A binder to this site on the DUF6626 family protein from Spiribacter sp. SP10B faced a mixed chemical problem: aromatic and aliphatic side chains lay among charged and hydroxyl-bearing ones, across helices and loops. Covering nonpolar surface is generally favorable, whereas stripping water from polar groups is costly unless they find new partners.

Target sequence: MEKEMAINFLDEVYTQLEQLDLVSSRREFCEQWLGRAEGYVRTLRFYRYQPSVDVLSVLANRLDHYARHFSKSDVVVQERLETLKGDCWRDIEQRSRLAWMRAEASRSRERRQGDDVETQYKESMNG

Starting nanobody (VHH): QVQLVESGGGLVQAGGSLRLSCAASGSTKNIITVGWYRQAPGKQRELVAAILGKRYTTYADSVKGRFTISRDNAKNTVYLQMNSLKPGDTAVYYCNLNLDVGLLVPEYWGQGTQVTVSS

The predicted pose of the binder on its target:
């Protein structure tokens, strides 16, 4: 579910950039906007991988950079690019929060397991 | 690690033309944006024209139809052809270049070239 949405997001970004005439091919999109080889999106789709955080960060920064060139000349294009940029950062933030929560849960389990072992050890020695 | 050198500025009568050049040297692979900005005394620097990516050009409304940005990748040079110049075009013109180095987009500026349009 999340993986399919992430792939759909890259396809959506490509479609909007193509409609805005900012990219003319999927090769250009991968190379100039994602910083990856032409087959990157196909590989993600084949293996059902999500794009990496560094790719999304590169894309977000590129969207921001181009949006700045439209601020006075075409507010509609600027707003579209800013929206896509925001979507990138929301995805990154969500992944960061999930990673933090998983690390906390793992540390909590290790602490409880350690406490259980120590408690067992103490009880066996008192006996 | 990128150096930009502008040339072609000067004094010109209203209605005249100038062609600005910006030669880039150094580590210039993976350029994503090149452009020209200008700053008149007491005003903020403003975008005049840019090439985004390979071919997408954008212009400030005040110069559309009169100015043309172009680049020669073999020479690593960006040009600004300025026609039908007006006194309001008087400013220092700066060449700007942005590189793609992954998460960062380093920005480089030239030292500027003066354009003065007399009435």
């Amino acid at each position: 579910m999340e993986k399919e949405m992430a792939i759909n997001f890259l396809d959506e970004v490509y479609t909007q950039l193509e409609q805005l005439d900012l990219v003319s091919s999927r090769r250009e999109f991968c190379e100039q906007w994602l910083g990856r080889a032409e087959g990157y999106v196909r590989t993600l789709r084949f293996y059902r991988y999500q794009p990496s955080v560094d790719v999304l960060s590169v894309l977000a920064n590129r969207l921001d950079h181009y949006a700045r060139h439209f601020s006075k000349s075409d507010v509609v294009v600027q707003e579209r690019l800013e929206t896509l940029k925001g979507d990138c950062w929301r995805d990154i933030e969500q992944r960061s929060r999930l990673a933090w929560m998983r690390a906390e849960a793992s540390r909590s389990r290790e602490r409880r397991q350690g406490d259980d072992v120590e408690t067992q050890y103490k009880e066996s020695m008192n006996g | 690690q990128v150096q930009l050198v502008e040339s072609g500025g000067g004094l010109v009568q209203a209605g005249g033309s100038l062609r600005l050049s910006c030669a880039a040297s150094g580590s210039t692979k993976n350029i994503i944006t090149v452009g020209w900005y200008r700053q008149a005394p007491g005003k903020q620097r403003e975008l005049v024209a840019a090439i985004l990516g390979k071919r997408y050009t954008t212009y400030a409304d005040s110069v559309k139809g009169r100015f043309t940005i172009s680049r020669d990748n073999a020479k690593n040079t960006v040009y600004l052809q300025m026609n039908s110049l007006k006194p309001g075009d008087t400013a220092v013109y700066y060449c700007n270049l942005n590189l793609d180095v992954g998460l960062l987009v380093p920005e480089y500026w030239g030292q500027g070239t003066q354009v003065t349009v007399s009435s």

All structures and effects described here came from computation, with none measured experimentally. Residues were numbered sequentially along each chain, without an antibody numbering scheme.

At the start, the binder's CDR1 and CDR3 lay against target Arg62 and His65, while CDR2 covered target Asp21, Leu22, Tyr66, His69 and Phe70. Each variant was built on and compared with the reference, the best design up to that point.

The swap p.Gly53Tyr in CDR2 came out behind in the prediction. The glycine backbone had been hydrogen-bonded to target Tyr66. The variant could not be placed reliably on the target, so crowding by the ring remained only a guess.

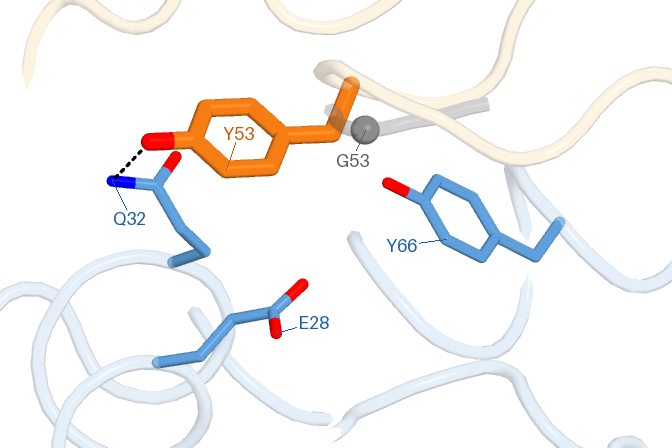
The swap p.Gly53Tyr near target Glu28, Gln32 and Tyr66, with the old residue gray, the new one orange and target residues blue. In every panel, a dashed line is a polar contact in that particular model; the discussion ignores those that don't recur across predictions.

With p.Tyr59Trp, also in CDR2, predicted binding was essentially unchanged, and the starting design remained the reference. The tyrosine had made no persistent target contact, and the tryptophan complex was too uncertain to interpret.

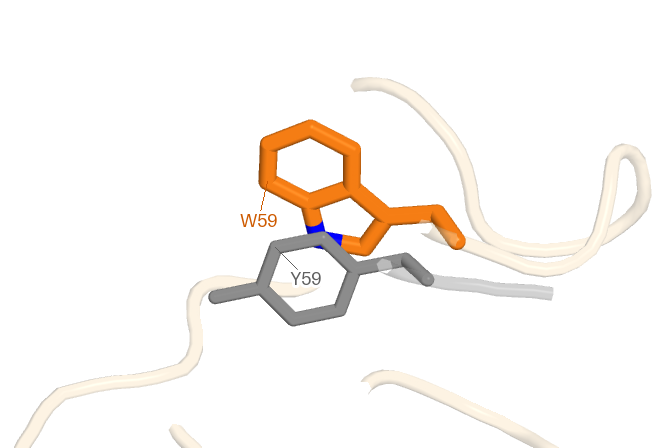
The swap p.Tyr59Trp, with no target residue close enough to draw.

In CDR1, p.Ile32Leu was predicted to improve binding and became the reference. Isoleucine had rested against target Arg62 and His65; leucine kept both contacts and also reached Tyr66. Because these side chains are isomers, the gain probably came from shape, with leucine branching one carbon farther from the backbone.

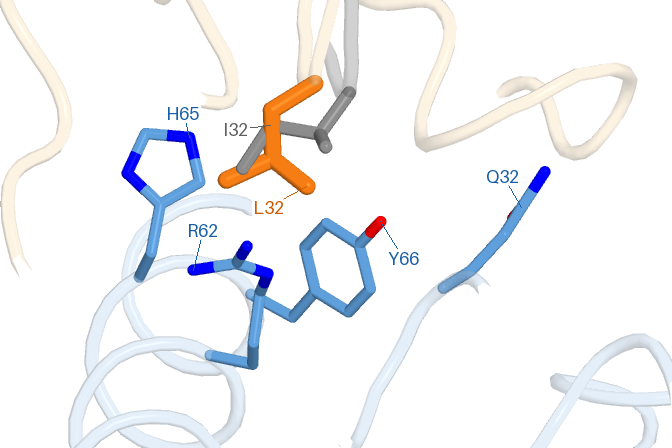
The swap p.Ile32Leu beside target Gln32, Arg62, His65 and Tyr66.

A variant combining p.Lys54Glu and p.Tyr56Arg in CDR2 came out ahead in the prediction, and both swaps were carried forward. Binder Arg56 retained the tyrosine's packing against target Asp21, Leu22 and Phe70 and added a hydrogen bond to the backbone of target Leu20. Where the lysine had lacked a stable contact, binder Glu54 touched target Glu28 and formed a backbone hydrogen bond to it, although this brought like charges together. Binder Leu52 also reached target Leu22. Neither swap could be credited alone.

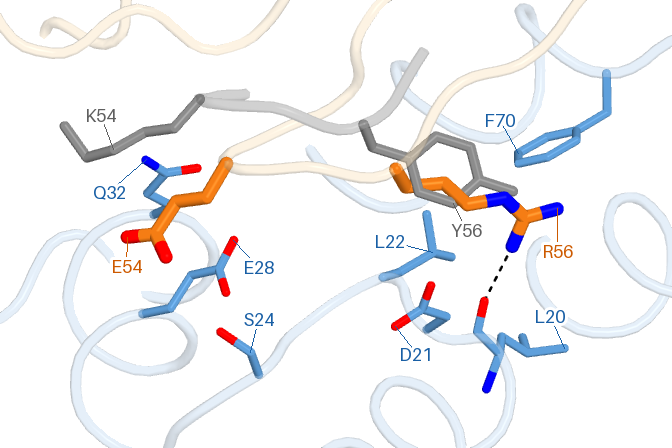
The swaps p.Lys54Glu and p.Tyr56Arg among target Leu20, Asp21, Leu22, Glu28 and Phe70.

The CDR1 swap p.Leu32Asn was predicted to impair binding. In this reference, leucine lay against target Arg62 and bonded through its backbone to target Tyr66. Asparagine touched and hydrogen-bonded to Tyr66 but left Arg62, and binder Thr33 lost its own contact with Tyr66. The amide apparently could not make up for the nonpolar packing.

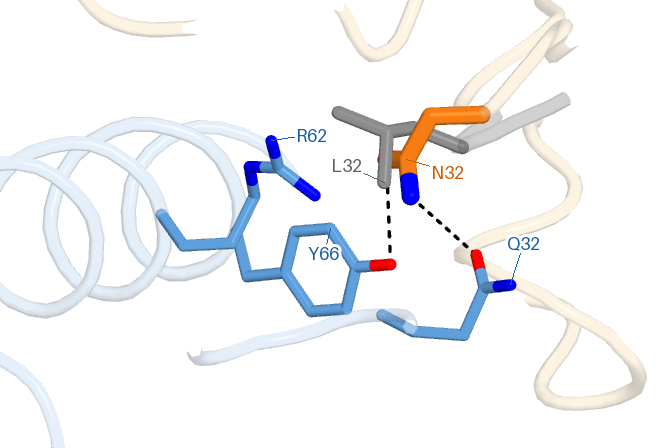
The swap p.Leu32Asn with target Gln32, Arg62 and Tyr66.

The reversal p.Leu32Ile came out behind in the prediction. Isoleucine preserved the backbone bond to target Tyr66 and packed against target His65 and Tyr66 as well as Arg62. These broader contacts did not explain the result, which nevertheless agreed with the earlier preference for leucine.

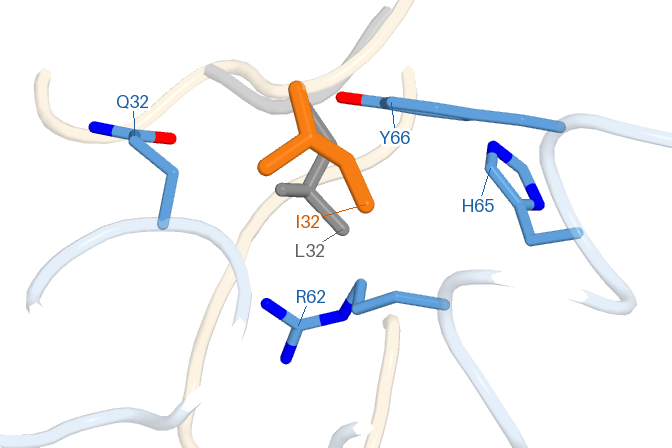
The swap p.Leu32Ile beside target Gln32, Arg62, His65 and Tyr66.

At the neighboring CDR1 position, p.Ile31Phe was predicted to be damaging. Isoleucine had only grazed target Gln32, and phenylalanine found no lasting partner. So small a change in contacts left the cause unclear.

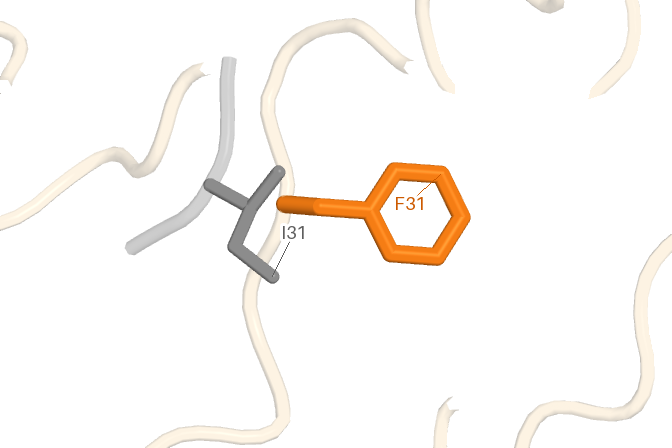
The swap p.Ile31Phe, with no target residue within drawing distance.

Together, p.Leu52Phe and p.Arg55Ile in CDR2 were predicted to impair binding severely. Phenylalanine kept leucine's contacts with target Tyr66, His69 and Phe70 but lost Leu22. Isoleucine gave up arginine's salt bridge to target Asp21 and merely brushed target Ser24. Nearby, binder Arg56 moved its hydrogen bond from the backbone of target Leu20 to that of Asp21. Added bulk, lost charge or both could have been responsible.

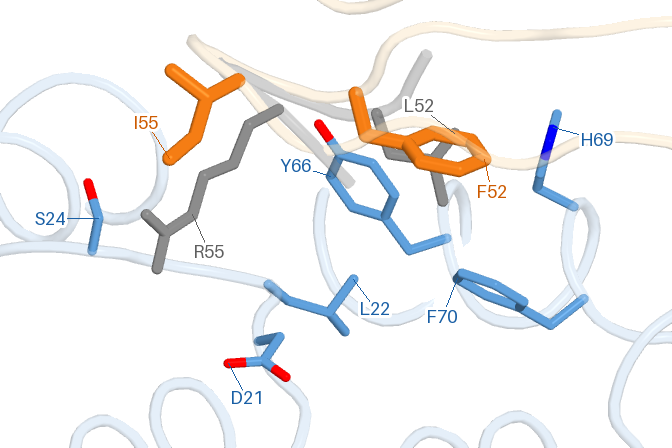
The swaps p.Leu52Phe and p.Arg55Ile among target Asp21, Leu22, Ser24, Tyr66, His69 and Phe70.

The variant carrying p.Thr58Lys in CDR2 fell behind in the prediction. Lysine still lay against target His69 and Phe70, but exchanged threonine's hydrogen bond to the His69 backbone for a salt bridge with target Asp74. Binder Leu47, Leu52 and Asp61 lost contacts with target His69, Leu22 and Ser73, respectively. Accommodating the long side chain may have cost more than the charge pair returned.

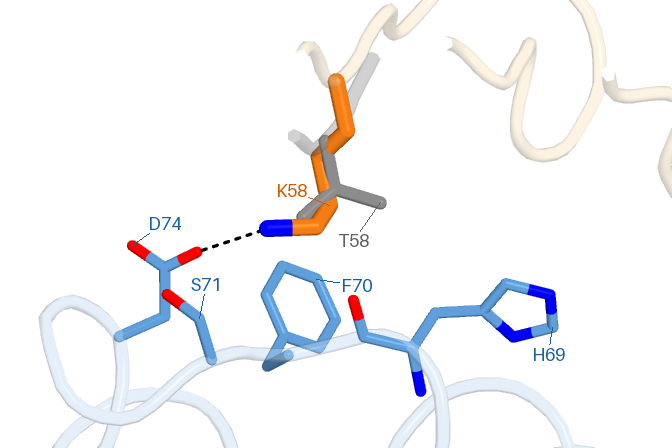
The swap p.Thr58Lys near target His69, Phe70, Ser71 and Asp74.

At the same position, p.Thr58Ser was predicted to be advantageous and entered the reference. Serine let go of target His69, stayed against Phe70, and hydrogen-bonded to Asp74 and the Ser71 backbone. Binder Leu47 and Tyr59 also engaged target Ser71, and binder Arg55 gained a salt bridge to target Glu28, although some other contacts lapsed. Removing threonine's methyl group plausibly let the hydroxyl settle closer to this target loop.

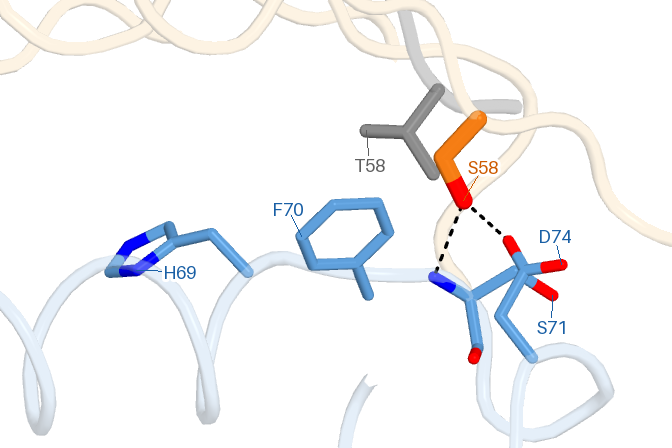
The swap p.Thr58Ser near target His69, Phe70, Ser71 and Asp74.

In CDR2, p.Leu52Trp came out far behind in the prediction. Leucine had fitted against target Tyr66, His69 and Phe70; tryptophan traded His69 for Leu22, and the binder shifted on the target. Binder Glu54 ended up near the like charges of target Glu28 and Glu31, while binder Thr33 lost target His69. The indole was probably too large for the original arrangement.

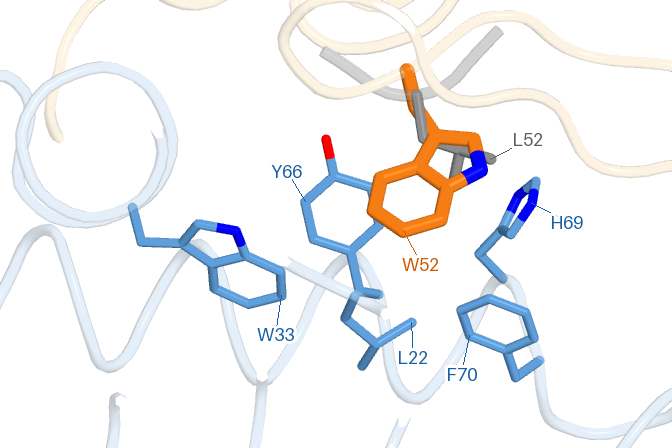
The swap p.Leu52Trp with target Leu22, Trp33, Tyr66, His69 and Phe70, the old binder superimposed on the new pose.

For p.Arg55Tyr in CDR2, the prediction was severely impaired binding. Arginine had lain against target Asp21 and formed a salt bridge with Glu28, whereas tyrosine only skimmed target Ser24 and Glu28. Binder Arg56 and Ser58 also lost their bonds to the backbones of target Leu20 and Ser71. This suggested that a positive charge beside the acidic residues helped hold CDR2 in place.

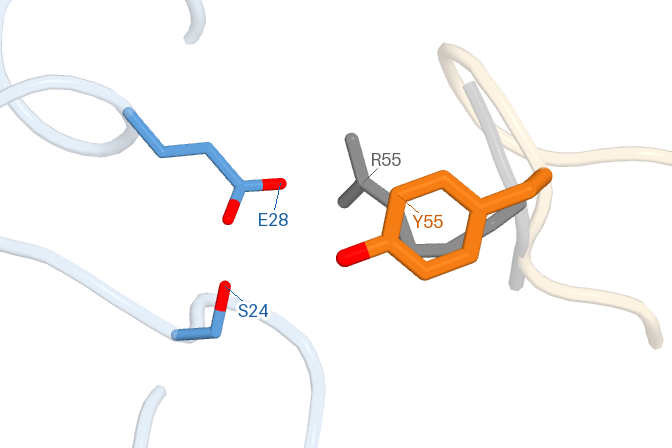
The swap p.Arg55Tyr with target Ser24 and Glu28, the old binder superimposed on the new pose.

In CDR3, p.Gly102Asn was predicted to improve binding and was kept in the reference. Neither residue touched the target consistently, so the contacts offered no explanation. Replacing glycine generally restricts a backbone, and an effect on loop shape was one possibility.

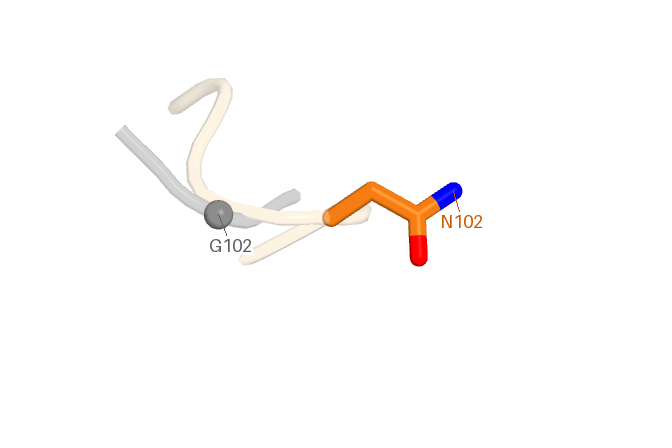
The swap p.Gly102Asn, with no target residue near enough to show.

Pairing p.Leu52Tyr with p.Ser58Leu in CDR2 was predicted to be highly damaging. Tyrosine, like tryptophan before it, reached target Leu22 at the expense of His69. Binder Leu58 still touched target Phe70 but had no hydroxyl for the bonds to Ser71 and Asp74. The binder changed position, and its Arg55 lost target Asp21 and Glu28. A new salt bridge from binder Glu54 to target Arg27 evidently did not compensate, and each swap's share of the loss remained unknown.

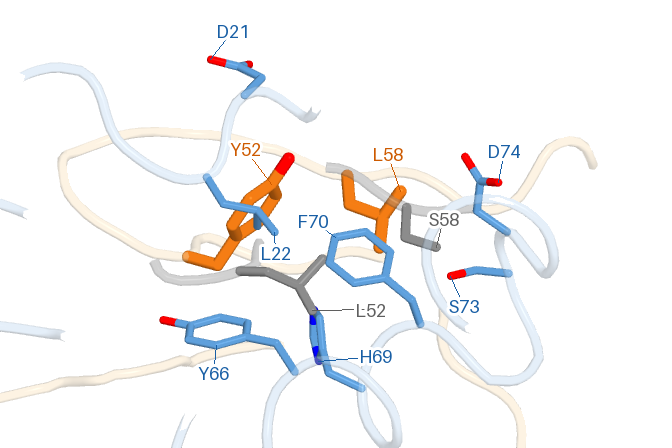
The swaps p.Leu52Tyr and p.Ser58Leu among target Leu22, Tyr66, His69, Phe70 and Asp74.

The variant with p.Leu32Thr in CDR1 and p.Glu54Asn in CDR2 came out behind in the prediction. Threonine hydrogen-bonded to target His65 and touched His65 and Tyr66, but lacked leucine's contact with target Arg62 and its backbone bond to Tyr66. Asparagine lost glutamate's faint contact with target Glu28. The result fitted a preference for leucine at binder position 32, although the swaps were not separated.

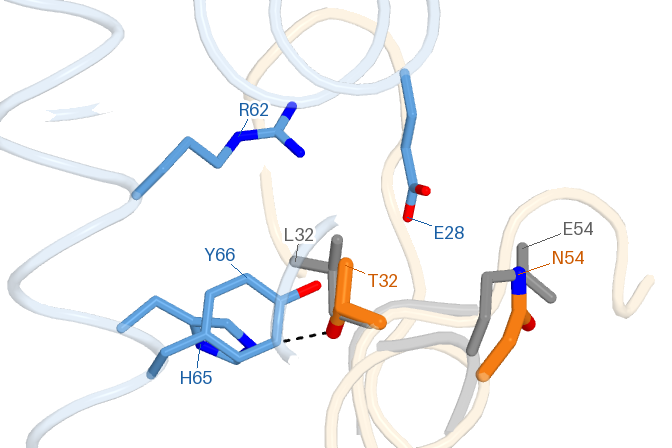
The swaps p.Leu32Thr and p.Glu54Asn with target Glu28, Arg62, His65 and Tyr66.

The CDR2 swap p.Arg56Phe was predicted to impair binding greatly. Arginine had stretched across target Asp21, Leu22 and Phe70 while bonding to the Leu20 backbone. No trustworthy arrangement emerged for the variant, but a phenyl ring has neither a hydrogen-bond donor nor a positive charge, and either absence could have mattered.

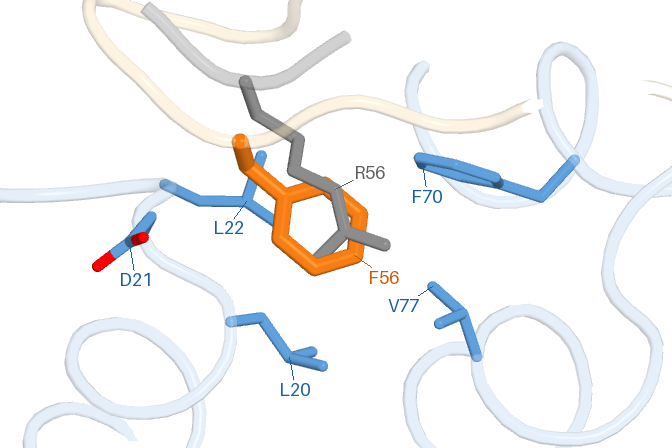
The swap p.Arg56Phe beside target Leu20, Asp21, Leu22, Phe70 and Val77.

With p.Leu103Ser in CDR3, the design fell behind in the prediction. Leucine had rested on target Val58, while serine made no sustained contact. The short polar side chain presumably left that nonpolar patch uncovered.

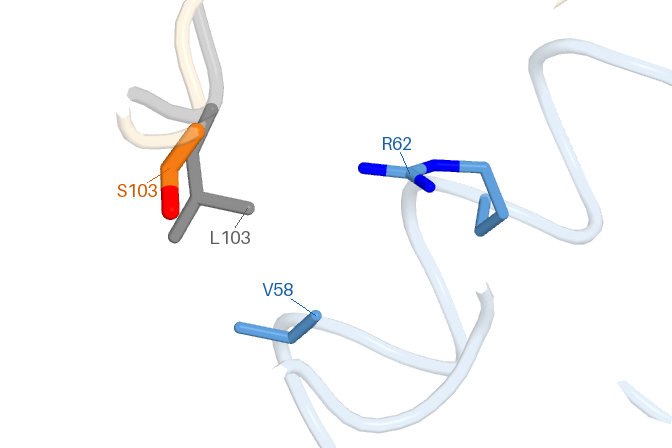
The swap p.Leu103Ser near target Val58 and Arg62.

The best design overall carried p.Ile32Leu, p.Lys54Glu, p.Tyr56Arg, p.Thr58Ser and p.Gly102Asn. It came out far ahead of the starting nanobody in the prediction, with a confidently modelled interface.

Final sequence: QVQLVESGGGLVQAGGSLRLSCAASGSTKNILTVGWYRQAPGKQRELVAAILGERRTSYADSVKGRFTISRDNAKNTVYLQMNSLKPGDTAVYYCNLNLDVNLLVPEYWGQGTQVTVSS

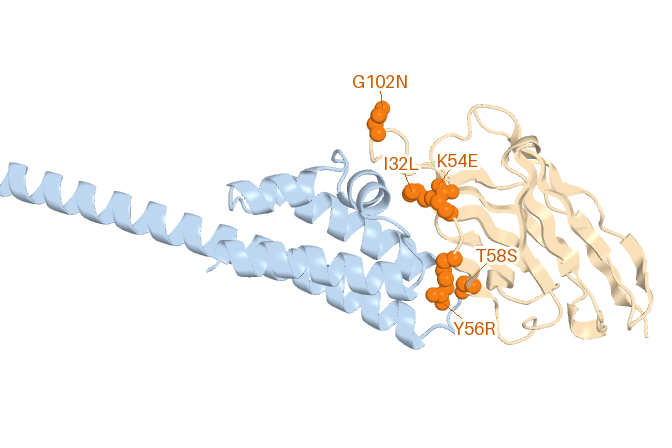
The whole final complex, with the target pale blue, the binder pale orange and side chains that differ from the start as orange spheres.

For this target, the predictions favored an interface carried largely by CDR2. Binder position 52 suited a leucine against target Tyr66, His69 and Phe70. Binder positions 55 and 56 suited arginines, one pairing with target Glu28 and the other combining packing with a bond to the target Leu20 backbone. At binder position 58, the small hydroxyl side chain of serine fared best, facing target Ser71 and Asp74.

Outside CDR2, the predictions favored binder Leu32 against target Arg62 and His65, binder Leu103 on target Val58 and, for unclear reasons, binder Asn102. Binder Thr33, Leu47, Asp61, Asn98 and Asp100 also met the target but were never varied. The changes to avoid, by the same predictions, were aromatic rings at binder positions 31, 52 and 53, loss of either arginine, larger side chains at 58, and polar replacements for the leucines at 32 and 103.